# Reshaping an antibody interface on a DUF2442 domain protein

The target is a DUF2442 domain-containing protein from Algoriphagus. Its family name marks it as a domain of unknown function. The sequence used here may be one domain of a longer protein.

Target sequence: MERVKKIELIREKTIEFEFSDGSKSQIDFDKFLGDSTLTNPLNQSDYFAQVKIYEDGRGIYWPNGLDFCADFLKRSSFDIHISQFQAT

The antibody covers a strand running from Lys5 to Arg11, the loop residue Glu12, a helical patch at Ser45, Asp46, Ala49 and Gln50, and the loop from Val51 to Glu55. The surface is mixed: Ile7, Leu9, Ile10 and Ile53 are greasy, while lysines, glutamates and Asp46 put both charges close by.

Starting antibody, heavy then light variable domain: VH: EVQLVESGGGLVQPGGSLRLSCATSGFIFRYHEMSWVRQPPGKALEWLGFINKPAKGGTTEYSASVKGRFSISRDNSQSILYLQMNTLRAEDSATYYCARASIGSDDLDYWGQGTSVTVSS VL: DIVMTQSPSSLAVSAGEKVTMSCKSSQSVVDDDDGSNLLAWYQQKPGQSPKLLIYWASTRDSGVPDRFTGSGSGTDFTLTINGVQAEDLAVYYCKQYNSGSTFGGGTKLELK

Predicted structure:
Amino acid sequence: MERVKKIELIREKTIEFEFSDGSKSQIDFDKFLGDSTLTNPLNQSDYFAQVKIYEDGRGIYWPNGLDFCADFLKRSSFDIHISQFQAT
Amino acid sequence: EVQLVESGGGLVQPGGSLRLSCATSGFIFRYHEMSWVRQPPGKALEWLGFINKPAKGGTTEYSASVKGRFSISRDNSQSILYLQMNTLRAEDSATYYCARASIGSDDLDYWGQGTSVTVSS
Amino acid sequence: DIVMTQSPSSLAVSAGEKVTMSCKSSQSVVDDDDGSNLLAWYQQKPGQSPKLLIYWASTRDSGVPDRFTGSGSGTDFTLTINGVQAEDLAVYYCKQYNSGSTFGGGTKLELK
């Protein structure tokens, strides 16, 4: 089971993940924004930036209890290799 | 790439004041807690304090050794961290580092190169 | 404030040997909310800025070699270097970050 090791907020609503296998990927959380009680606060950048990693790496979470498990994050991630090639 | 660059160090007399700057780039500054850490020549690292992200009110906390004499502030629009040092003493002579806390785990994952402060008559 | 005590203050070893150093806190560094050990290890090579090695007591930062192992919980922590290399010559600091932050006094690693 893959675990979240490290995160970086690289753009508004975009998080880069490093997983326990050393792989990196990016997710744009704009697609998860909405007006439900759990998702609506993500619309505020200051709230979004309060994301934390569970110590066991099983996922990420926000203060209101919204969380995403590591397996979901790995399956849903955007590929960052195009950006890396363009930077090199 | 993440960069932190301290400046503003120099020679100052006891009782004087000095303001250090830490210019940052390569990350979204307002999302990170920031710390100041010093190291007197040949001695251990000493954490001085931190300033929280704006999302948590930009609150500050200081070590007992500098509380009341030093203050930390941040300019989130320019991505600059500051350390105001007042009532300087000889024991404040050190290299001063700024460091950022990582998102999610709050460890100090990037450090600047440091700026030297010498308090001497 | 939480006091961090490192031992030994210095040690000298031959390349390839196993090194163990201790860090003890005066109070628990465990986060009351989630049980994580808020203890980090930093490496500072001569003339360089500190570099993060380990956080949460045992999680290696990106790019840190497997020979570095952090262990312990609560108030007693250990950094182990299994197979010391020449580039490991440095001072090693622990830091608690549960209540403010406090560095230990450091352990200087030298090669014989």
């Amino acid at each position: 089971m893959e675990r979240v090791k490290k995160i970086e907020l690289i753009r508004e609503k975009t998080i880069e993940f490093e997983f326990s296998d050393g792989s990196k990927s990016q997710i744009d959380f704009d697609k998860f924004l909405g007006d439900s009680t759990l998702t609506n606060p993500l619309n505020q950048s200051d709230y979004f930036a309060q994301v934390k990693i569970y110590e066991d790496g099983r996922g990420i979470y926000w203060p209101n209890g919204l969380d995403f498990c590591a397996d979901f994050l790995k399956r849903s991630s955007f590929d960052i290799h195009i950006s890396q090639f363009q930077a090199t | 790439e993440v960069q932190l660059v301290e400046s503003g160090g120099g020679l100052v007399q006891p009782g004087g004041s000095l303001r250090l700057s830490c210019a940052t780039s390569g990350f979204i500054f307002r999302y990170h807690e920031m710390s100041w850490v010093r190291q007197p020549p040949g001695k251990a690292l000493e954490w001085l304090g931190f300033i929280n992200k704006p999302a948590k009110g930009g609150t500050t906390e200081y070590s007992a050794s500098v509380k009341g004499r030093f203050s930390i502030s941040r300019d989130n629009s320019q991505s600059i961290l500051y350390l105001q040092m007042n009532t300087l003493r000889a024991e404040d002579s050190a290299t001063y580092y700024c460091a950022r806390a990582s998102i999610g785990s709050d460890d100090l994952d990037y450090w600047g190169q440091g700026t030297s402060v010498t308090v001497s008559s | 404030d939480i006091v961090m005590t490192q031992s030994p203050s210095s040690l000298a070893v031959s390349a390839g040997e196993k090194v163990t150093m201790s860090c003890k806190s005066s109070q628990s560094v465990v986060d009351d909310d989630d049980g994580s050990n808020l203890l980090a290890w930093y490496q500072q090579k001569p003339g360089q800025s500190p570099k993060l090695l380990i956080y949460w007591a045992s999680t290696r930062d990106s790019g840190v070699p497997d020979r570095f192992t952090g262990s312990g919980s609560g108030t007693d922590f250990t950094l182990t270097i299994n197979g010391v290399q020449a580039e490991d010559l440095a001072v090693y600091y622990c830091k608690q970050y549960n209540s403010g932050s406090t560095f230990g006094g450091g352990t200087k690693l030298e090669l014989k």

Antibody residues are numbered sequentially along each chain. All structures and outcomes here are computed, not measured, and any of them may be wrong.

In the starting model, heavy Ile28 and Tyr31 cover the strand and helix, heavy Arg30, Arg100 and Asp109 form salt bridges with Glu12, Glu8 and Lys6, and heavy Gly104 pairs backbone to backbone with Ile53. The light chain adds Trp56 against Ile53 and Glu55, and Asp61 in a salt bridge with Lys6. Each candidate below is compared with the parent sequence, meaning the best design so far. Only a candidate that ranks better replaces it.

## Heavy alanine 55 to leucine, light serine 36 to alanine, light aspartate 61 to serine

Together, these three changes are predicted to bind worse, so the parent sequence stays. Heavy residue 55, in the second heavy loop, touches Asp46 as alanine; as leucine it reaches Gln50 too. Light residue 36, in the first light loop, rests on Glu55 either way. Light Asp61, in the second light loop, gives up its salt bridge with Lys6, and the serine there makes only slight contact with Lys5. Losing that charge pair may contribute, but the three effects cannot be separated.

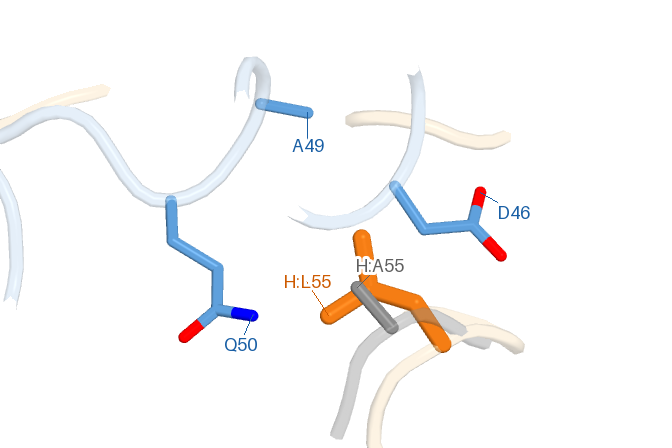
Heavy alanine 55 to leucine beside target Asp46, Ala49 and Gln50, with the old side chain gray, the new one orange and the target blue. Each close-up shows one of several predicted models, with close polar atoms joined by dashes; the text counts only contacts that most of the models share.

## Heavy glycine 104 to aspartate

This candidate ranks far worse, and the parent sequence is retained. Gly104 sits in the third heavy loop, where its backbone pairs with the backbone of target Ile53. With aspartate, the model gives no reliable placement of the antibody, so no new contacts can be read. One likely factor is that a charged side chain suits the neighbouring Ile7 and Ile53 poorly.

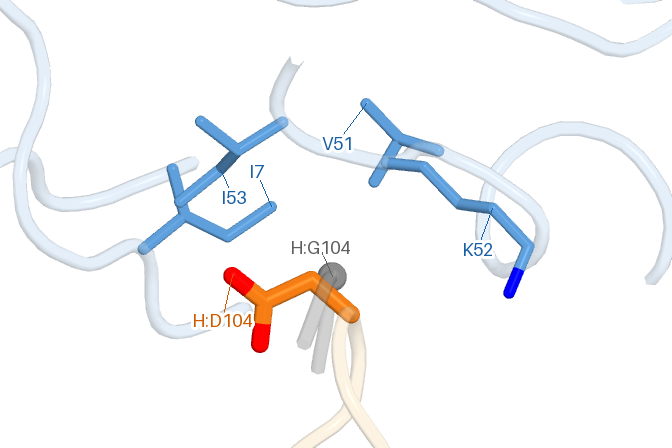
Heavy glycine 104 to aspartate near target Ile7, Val51, Lys52 and Ile53.

## Heavy isoleucine 103 to threonine

Predicted binding is essentially unchanged, and the change is not carried forward. Residue 103 is next door in the third heavy loop. Isoleucine lies against target Ile7 and Leu9, and the smaller, more polar threonine still touches both. Heavy Asp106 also gains a salt bridge with Lys52. That new charge pair may offset some lost greasy surface, leaving little net difference.

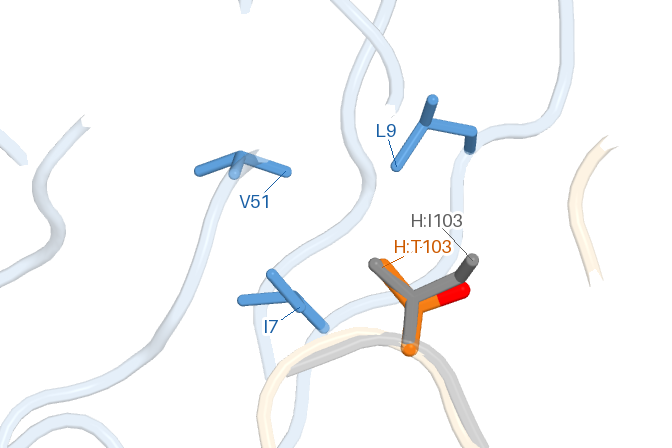
Heavy isoleucine 103 to threonine near target Ile7, Leu9 and Val51.

## Heavy isoleucine 28 to methionine

Predicted affinity increases, and this candidate becomes the parent sequence. Residue 28 lies in the first heavy loop. Isoleucine covers Ile10 and Arg11 of the target; methionine covers those and extends to Leu9 and Glu12. The longer, unbranched side chain probably helps by spreading greasy contact over more of the strand.

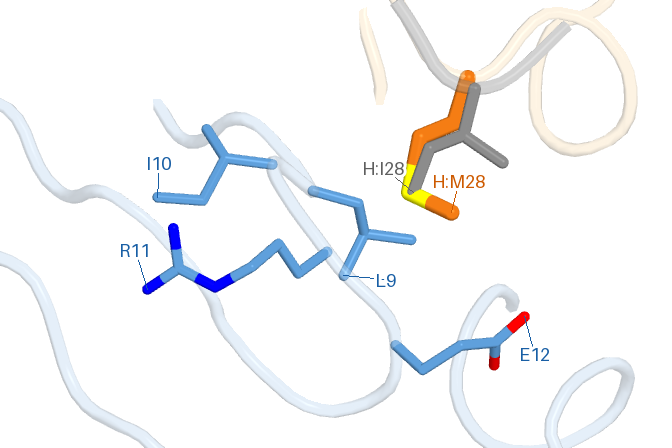
Heavy isoleucine 28 to methionine near target Leu9, Ile10, Arg11 and Glu12.

## Heavy methionine 28 to valine

At the same position, a shorter side chain is inferior by the score, and methionine stays in the parent sequence. Valine only grazes Leu9 and Ile10 and no longer reaches Arg11 or Glu12. Nearby, heavy Tyr31 also loses a hydrogen bond to Glu12. Valine is still greasy, so the shortfall is more plausibly one of reach than of polarity.

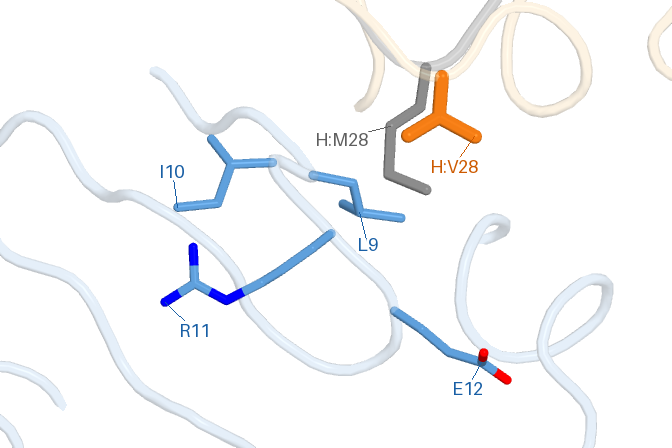
Heavy methionine 28 to valine near target Leu9, Ile10, Arg11 and Glu12.

## Heavy lysine 53 to glutamine, light serine 36 to alanine, light tyrosine 97 to tryptophan

As a set, these changes are predicted to bind better, and all three enter the parent sequence. The contacts do not explain why. Heavy Lys53, in the second heavy loop, had a side-chain hydrogen bond to the backbone of Ala49, yet glutamine makes no lasting contact. Light residue 36 sits on Glu55 as serine and as alanine alike. Light residue 97, in the third light loop, has no steady contact with the target before or after. No single change can be credited.

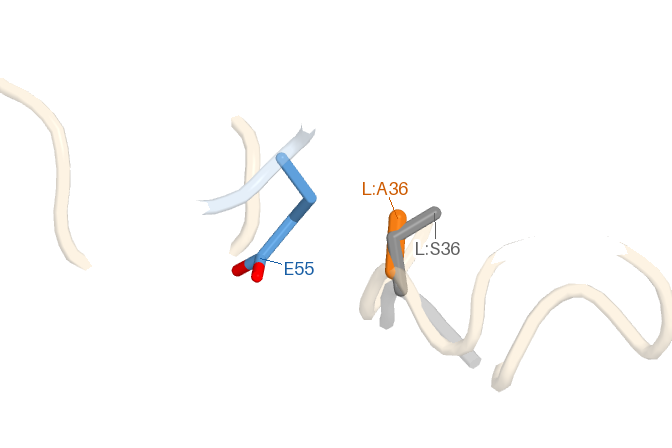
Light serine 36 to alanine beside target Glu55.

## Heavy tyrosine 31 to tryptophan

This candidate ranks worse, so tyrosine remains. In the first heavy loop, Tyr31 touches Leu9, Glu12, Ser45 and Ala49 and hydrogen-bonds to Glu12. Tryptophan keeps most of that surface, adds Arg11, and moves its hydrogen bond to Asp46, but it leaves Ser45. Meanwhile heavy Met28 loses its contacts with Leu9 and Arg11. The bulkier ring may be taking space that Met28 had been using.

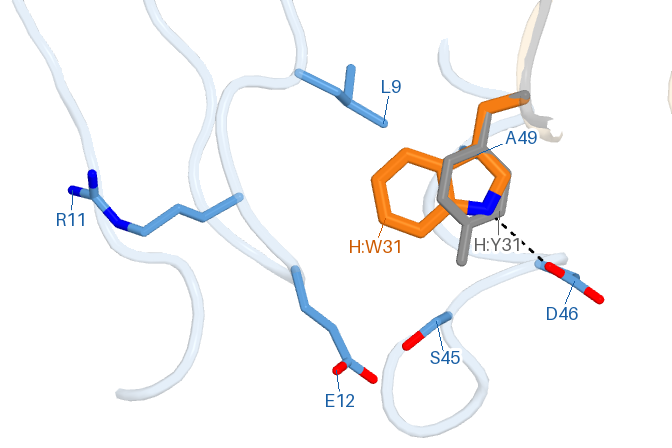
Heavy tyrosine 31 to tryptophan near target Leu9, Arg11, Glu12, Ser45, Asp46 and Ala49.

## Heavy alanine 55 to glycine

Here the predicted affinity increases, and glycine 55 joins the parent sequence. Alanine 55 rested on Asp46. Glycine has no side chain to do so, but its backbone hydrogen-bonds to Gln50, and heavy Tyr31 now covers Asp46. The smaller residue may let the loop come close enough for its backbone to take part.

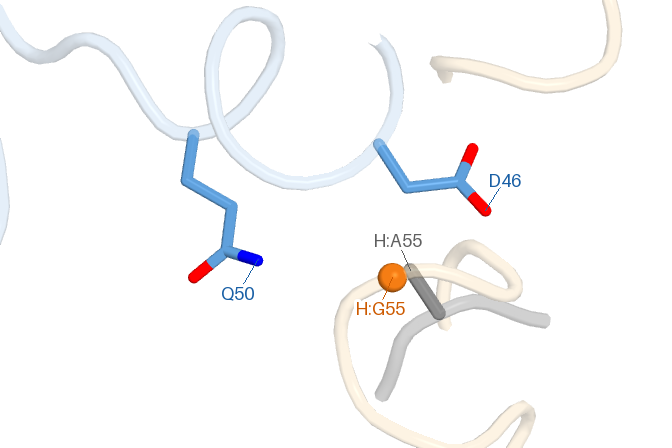
Heavy alanine 55 to glycine near target Asp46 and Gln50.

## Heavy glycine 55 to leucine, heavy aspartate 109 to proline, light serine 62 to glycine

This combination is predicted to bind far worse, and none of it is kept. In the parent sequence, Gly55 hydrogen-bonds through its backbone to Gln50. Asp109, in the third heavy loop, forms a salt bridge with Lys6, though it also sits near the like-charged Glu8. Light Ser62, in the second light loop, hydrogen-bonds to Glu18. The changed antibody has no dependable modelled placement, so its contacts cannot be compared. Proline and glycine cannot replace the lost side-chain interactions, but how the blame divides is unknown.

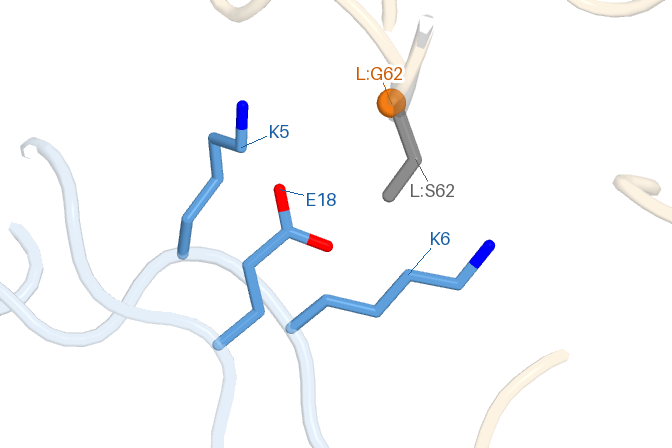
Light serine 62 to glycine, laid onto the earlier design's pose, near target Lys5, Lys6 and Glu18.

## Heavy isoleucine 103 to tyrosine

Predicted binding is reduced, and isoleucine stays. In the current parent sequence Ile103 touches Ile7. Tyrosine touches far more: Ile7, Glu8, Leu9, Ala49 and Val51, with a side-chain hydrogen bond to the backbone of Ala49. Yet the neighbouring Gly104 loses its backbone pairing with Ile53. The large ring's gains may not repay that loss, a reminder that more contacts need not mean stronger predicted binding.

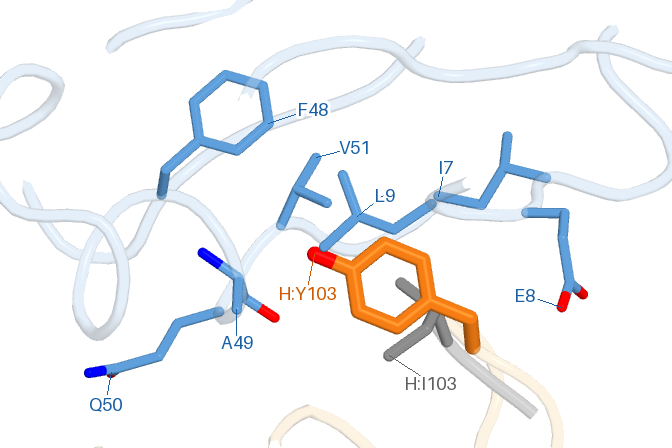
Heavy isoleucine 103 to tyrosine near target Ile7, Glu8, Leu9, Phe48, Ala49, Gln50 and Val51.

## Light aspartate 61 to leucine

By the score, this candidate is level with the parent sequence, which keeps its aspartate. Asp61 forms a salt bridge with Lys6; leucine cannot, but it lies against the same lysine. Lysine carries a greasy chain below its charge, so packing there may roughly compensate for the lost charge pair.

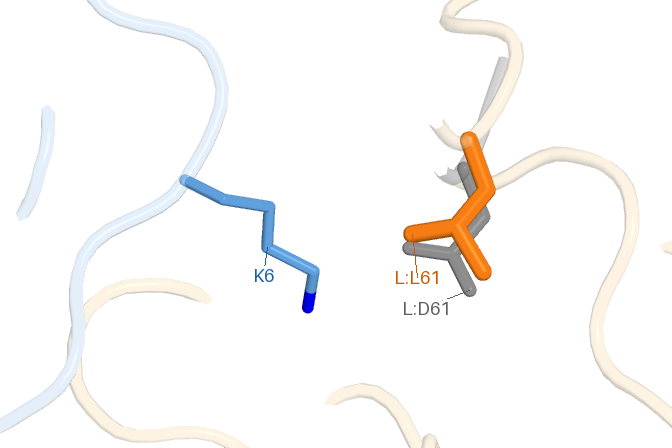
Light aspartate 61 to leucine beside target Lys6.

## Heavy glycine 104 to aspartate, in the current parent sequence

Retested with the accumulated changes in place, aspartate again ranks far worse, and glycine is retained. This time contacts are visible. Asp104 hydrogen-bonds through its side chain to the backbone of Ile7 and touches Ile7 and Ile53, and heavy Ile103 gains contact with Val51 and a backbone hydrogen bond to Lys52. Against that, the backbone pairing with Ile53 and Gly55's bond to Gln50 both disappear, and heavy Lys56 comes near the like-charged Lys52. An acidic group set against two isoleucines is probably a poor match.

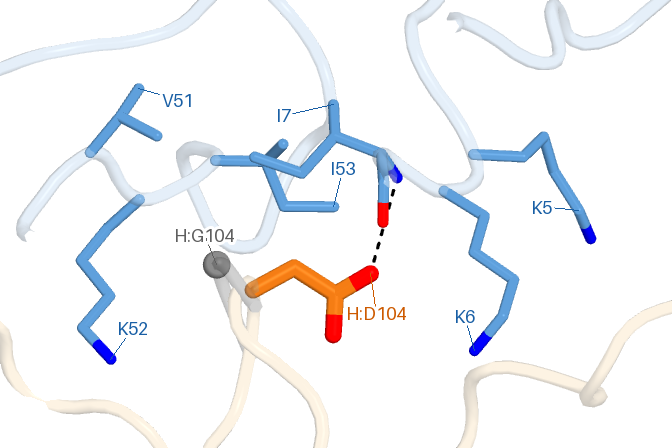
Heavy glycine 104 to aspartate in the current parent sequence, near target Lys5, Lys6, Ile7, Val51, Lys52 and Ile53.

## Heavy glycine 104 to leucine, light aspartate 31 to asparagine, light arginine 60 to lysine

These changes together are predicted to bind far worse, and the parent sequence stands. Gly104 again starts with its backbone pairing to Ile53. Light Asp31, in the first light loop, has no steady contact, and light Arg60, in the second, only brushes Lys5. The model finds no trustworthy placement for the changed antibody. Leucine's bulk at 104 is a plausible cause, but the combination does not prove it.

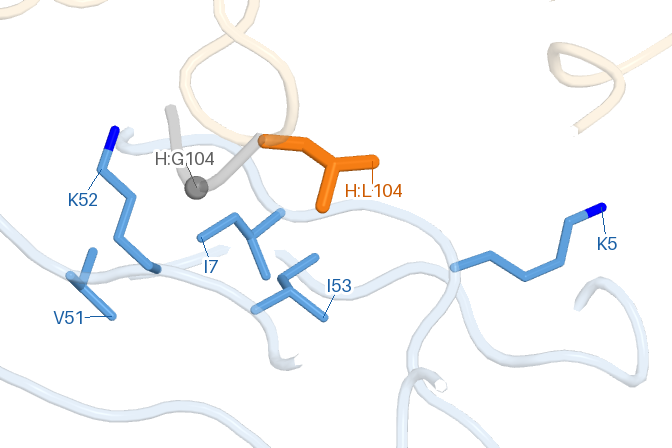
Heavy glycine 104 to leucine near target Lys5, Ile7, Val51, Lys52 and Ile53.

## Light aspartate 31 to glutamate

Predicted affinity barely moves, and aspartate is kept. Neither residue makes a steady contact with the target. Glutamate is slightly longer with the same negative charge, so a neutral result fits a position outside the working interface.

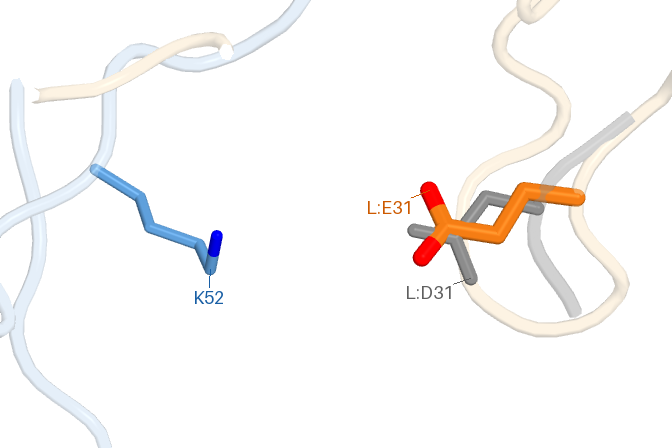
Light aspartate 31 to glutamate near target Lys52.

## Heavy glycine 104 to alanine

Even this smallest of side chains is predicted to bind worse, and glycine remains. Alanine touches Ile7 and Ile53, but the backbone pairing with Ile53 is lost. Heavy Ile103 shifts from Ile7 to Leu9, and heavy Lys56 approaches Lys52, a like charge. Since alanine is neither charged nor large, any side chain here may disturb the pairing.

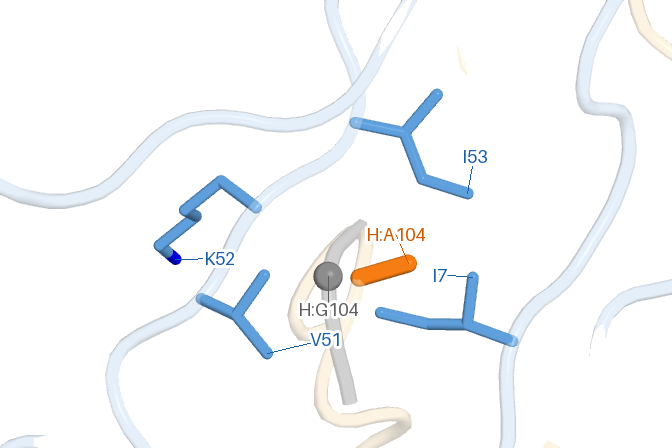
Heavy glycine 104 to alanine near target Ile7, Val51, Lys52 and Ile53.

## The final design

The best design is the parent sequence as it now stands. It differs from the start by heavy methionine 28, glutamine 53 and glycine 55, and light alanine 36 and tryptophan 97. It is predicted to bind far better than the starting antibody, and its modelled interface is confident.

Final antibody, heavy then light variable domain: VH: EVQLVESGGGLVQPGGSLRLSCATSGFMFRYHEMSWVRQPPGKALEWLGFINQPGKGGTTEYSASVKGRFSISRDNSQSILYLQMNTLRAEDSATYYCARASIGSDDLDYWGQGTSVTVSS VL: DIVMTQSPSSLAVSAGEKVTMSCKSSQSVVDDDDGANLLAWYQQKPGQSPKLLIYWASTRDSGVPDRFTGSGSGTDFTLTINGVQAEDLAVYYCKQWNSGSTFGGGTKLELK

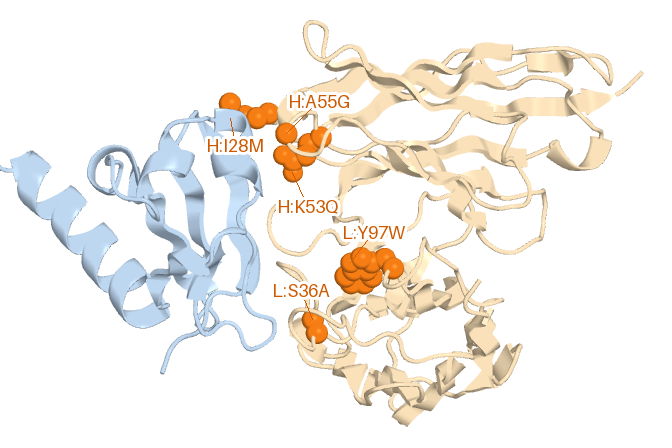
The whole final complex, with the target pale blue, the antibody pale orange, and the side chains that differ from the start as orange spheres.

## What this target wants from a binder

The predictions favor a long, flexible, greasy side chain at heavy 28, where methionine spans Leu9 to Glu12 and both isoleucine and valine rank lower. At heavy 31 they favor tyrosine, which joins aromatic contact to a hydrogen bond with Glu12; tryptophan is predicted to be worse.

Where the heavy loops meet the target closely, small is better. Glycine at 55 outranks alanine, and leucine appeared there only in losing combinations. Glycine at 104 is the clearest requirement: alanine is worse and aspartate far worse, while leucine failed in company. At heavy 103, a medium side chain suffices, since threonine matches isoleucine, but bulky tyrosine is best avoided.

Charge is worth matching to the surface: heavy Arg30 to Asp46, heavy Arg100 to Glu8, and heavy Asp109 and light Asp61 to Lys6. Of these, only the aspartates were varied. Light 61 also tolerates leucine, while replacing heavy 109 was tried only alongside other changes. The benefit of glutamine 53, alanine 36 and tryptophan 97 belongs to the set, and its cause remains open.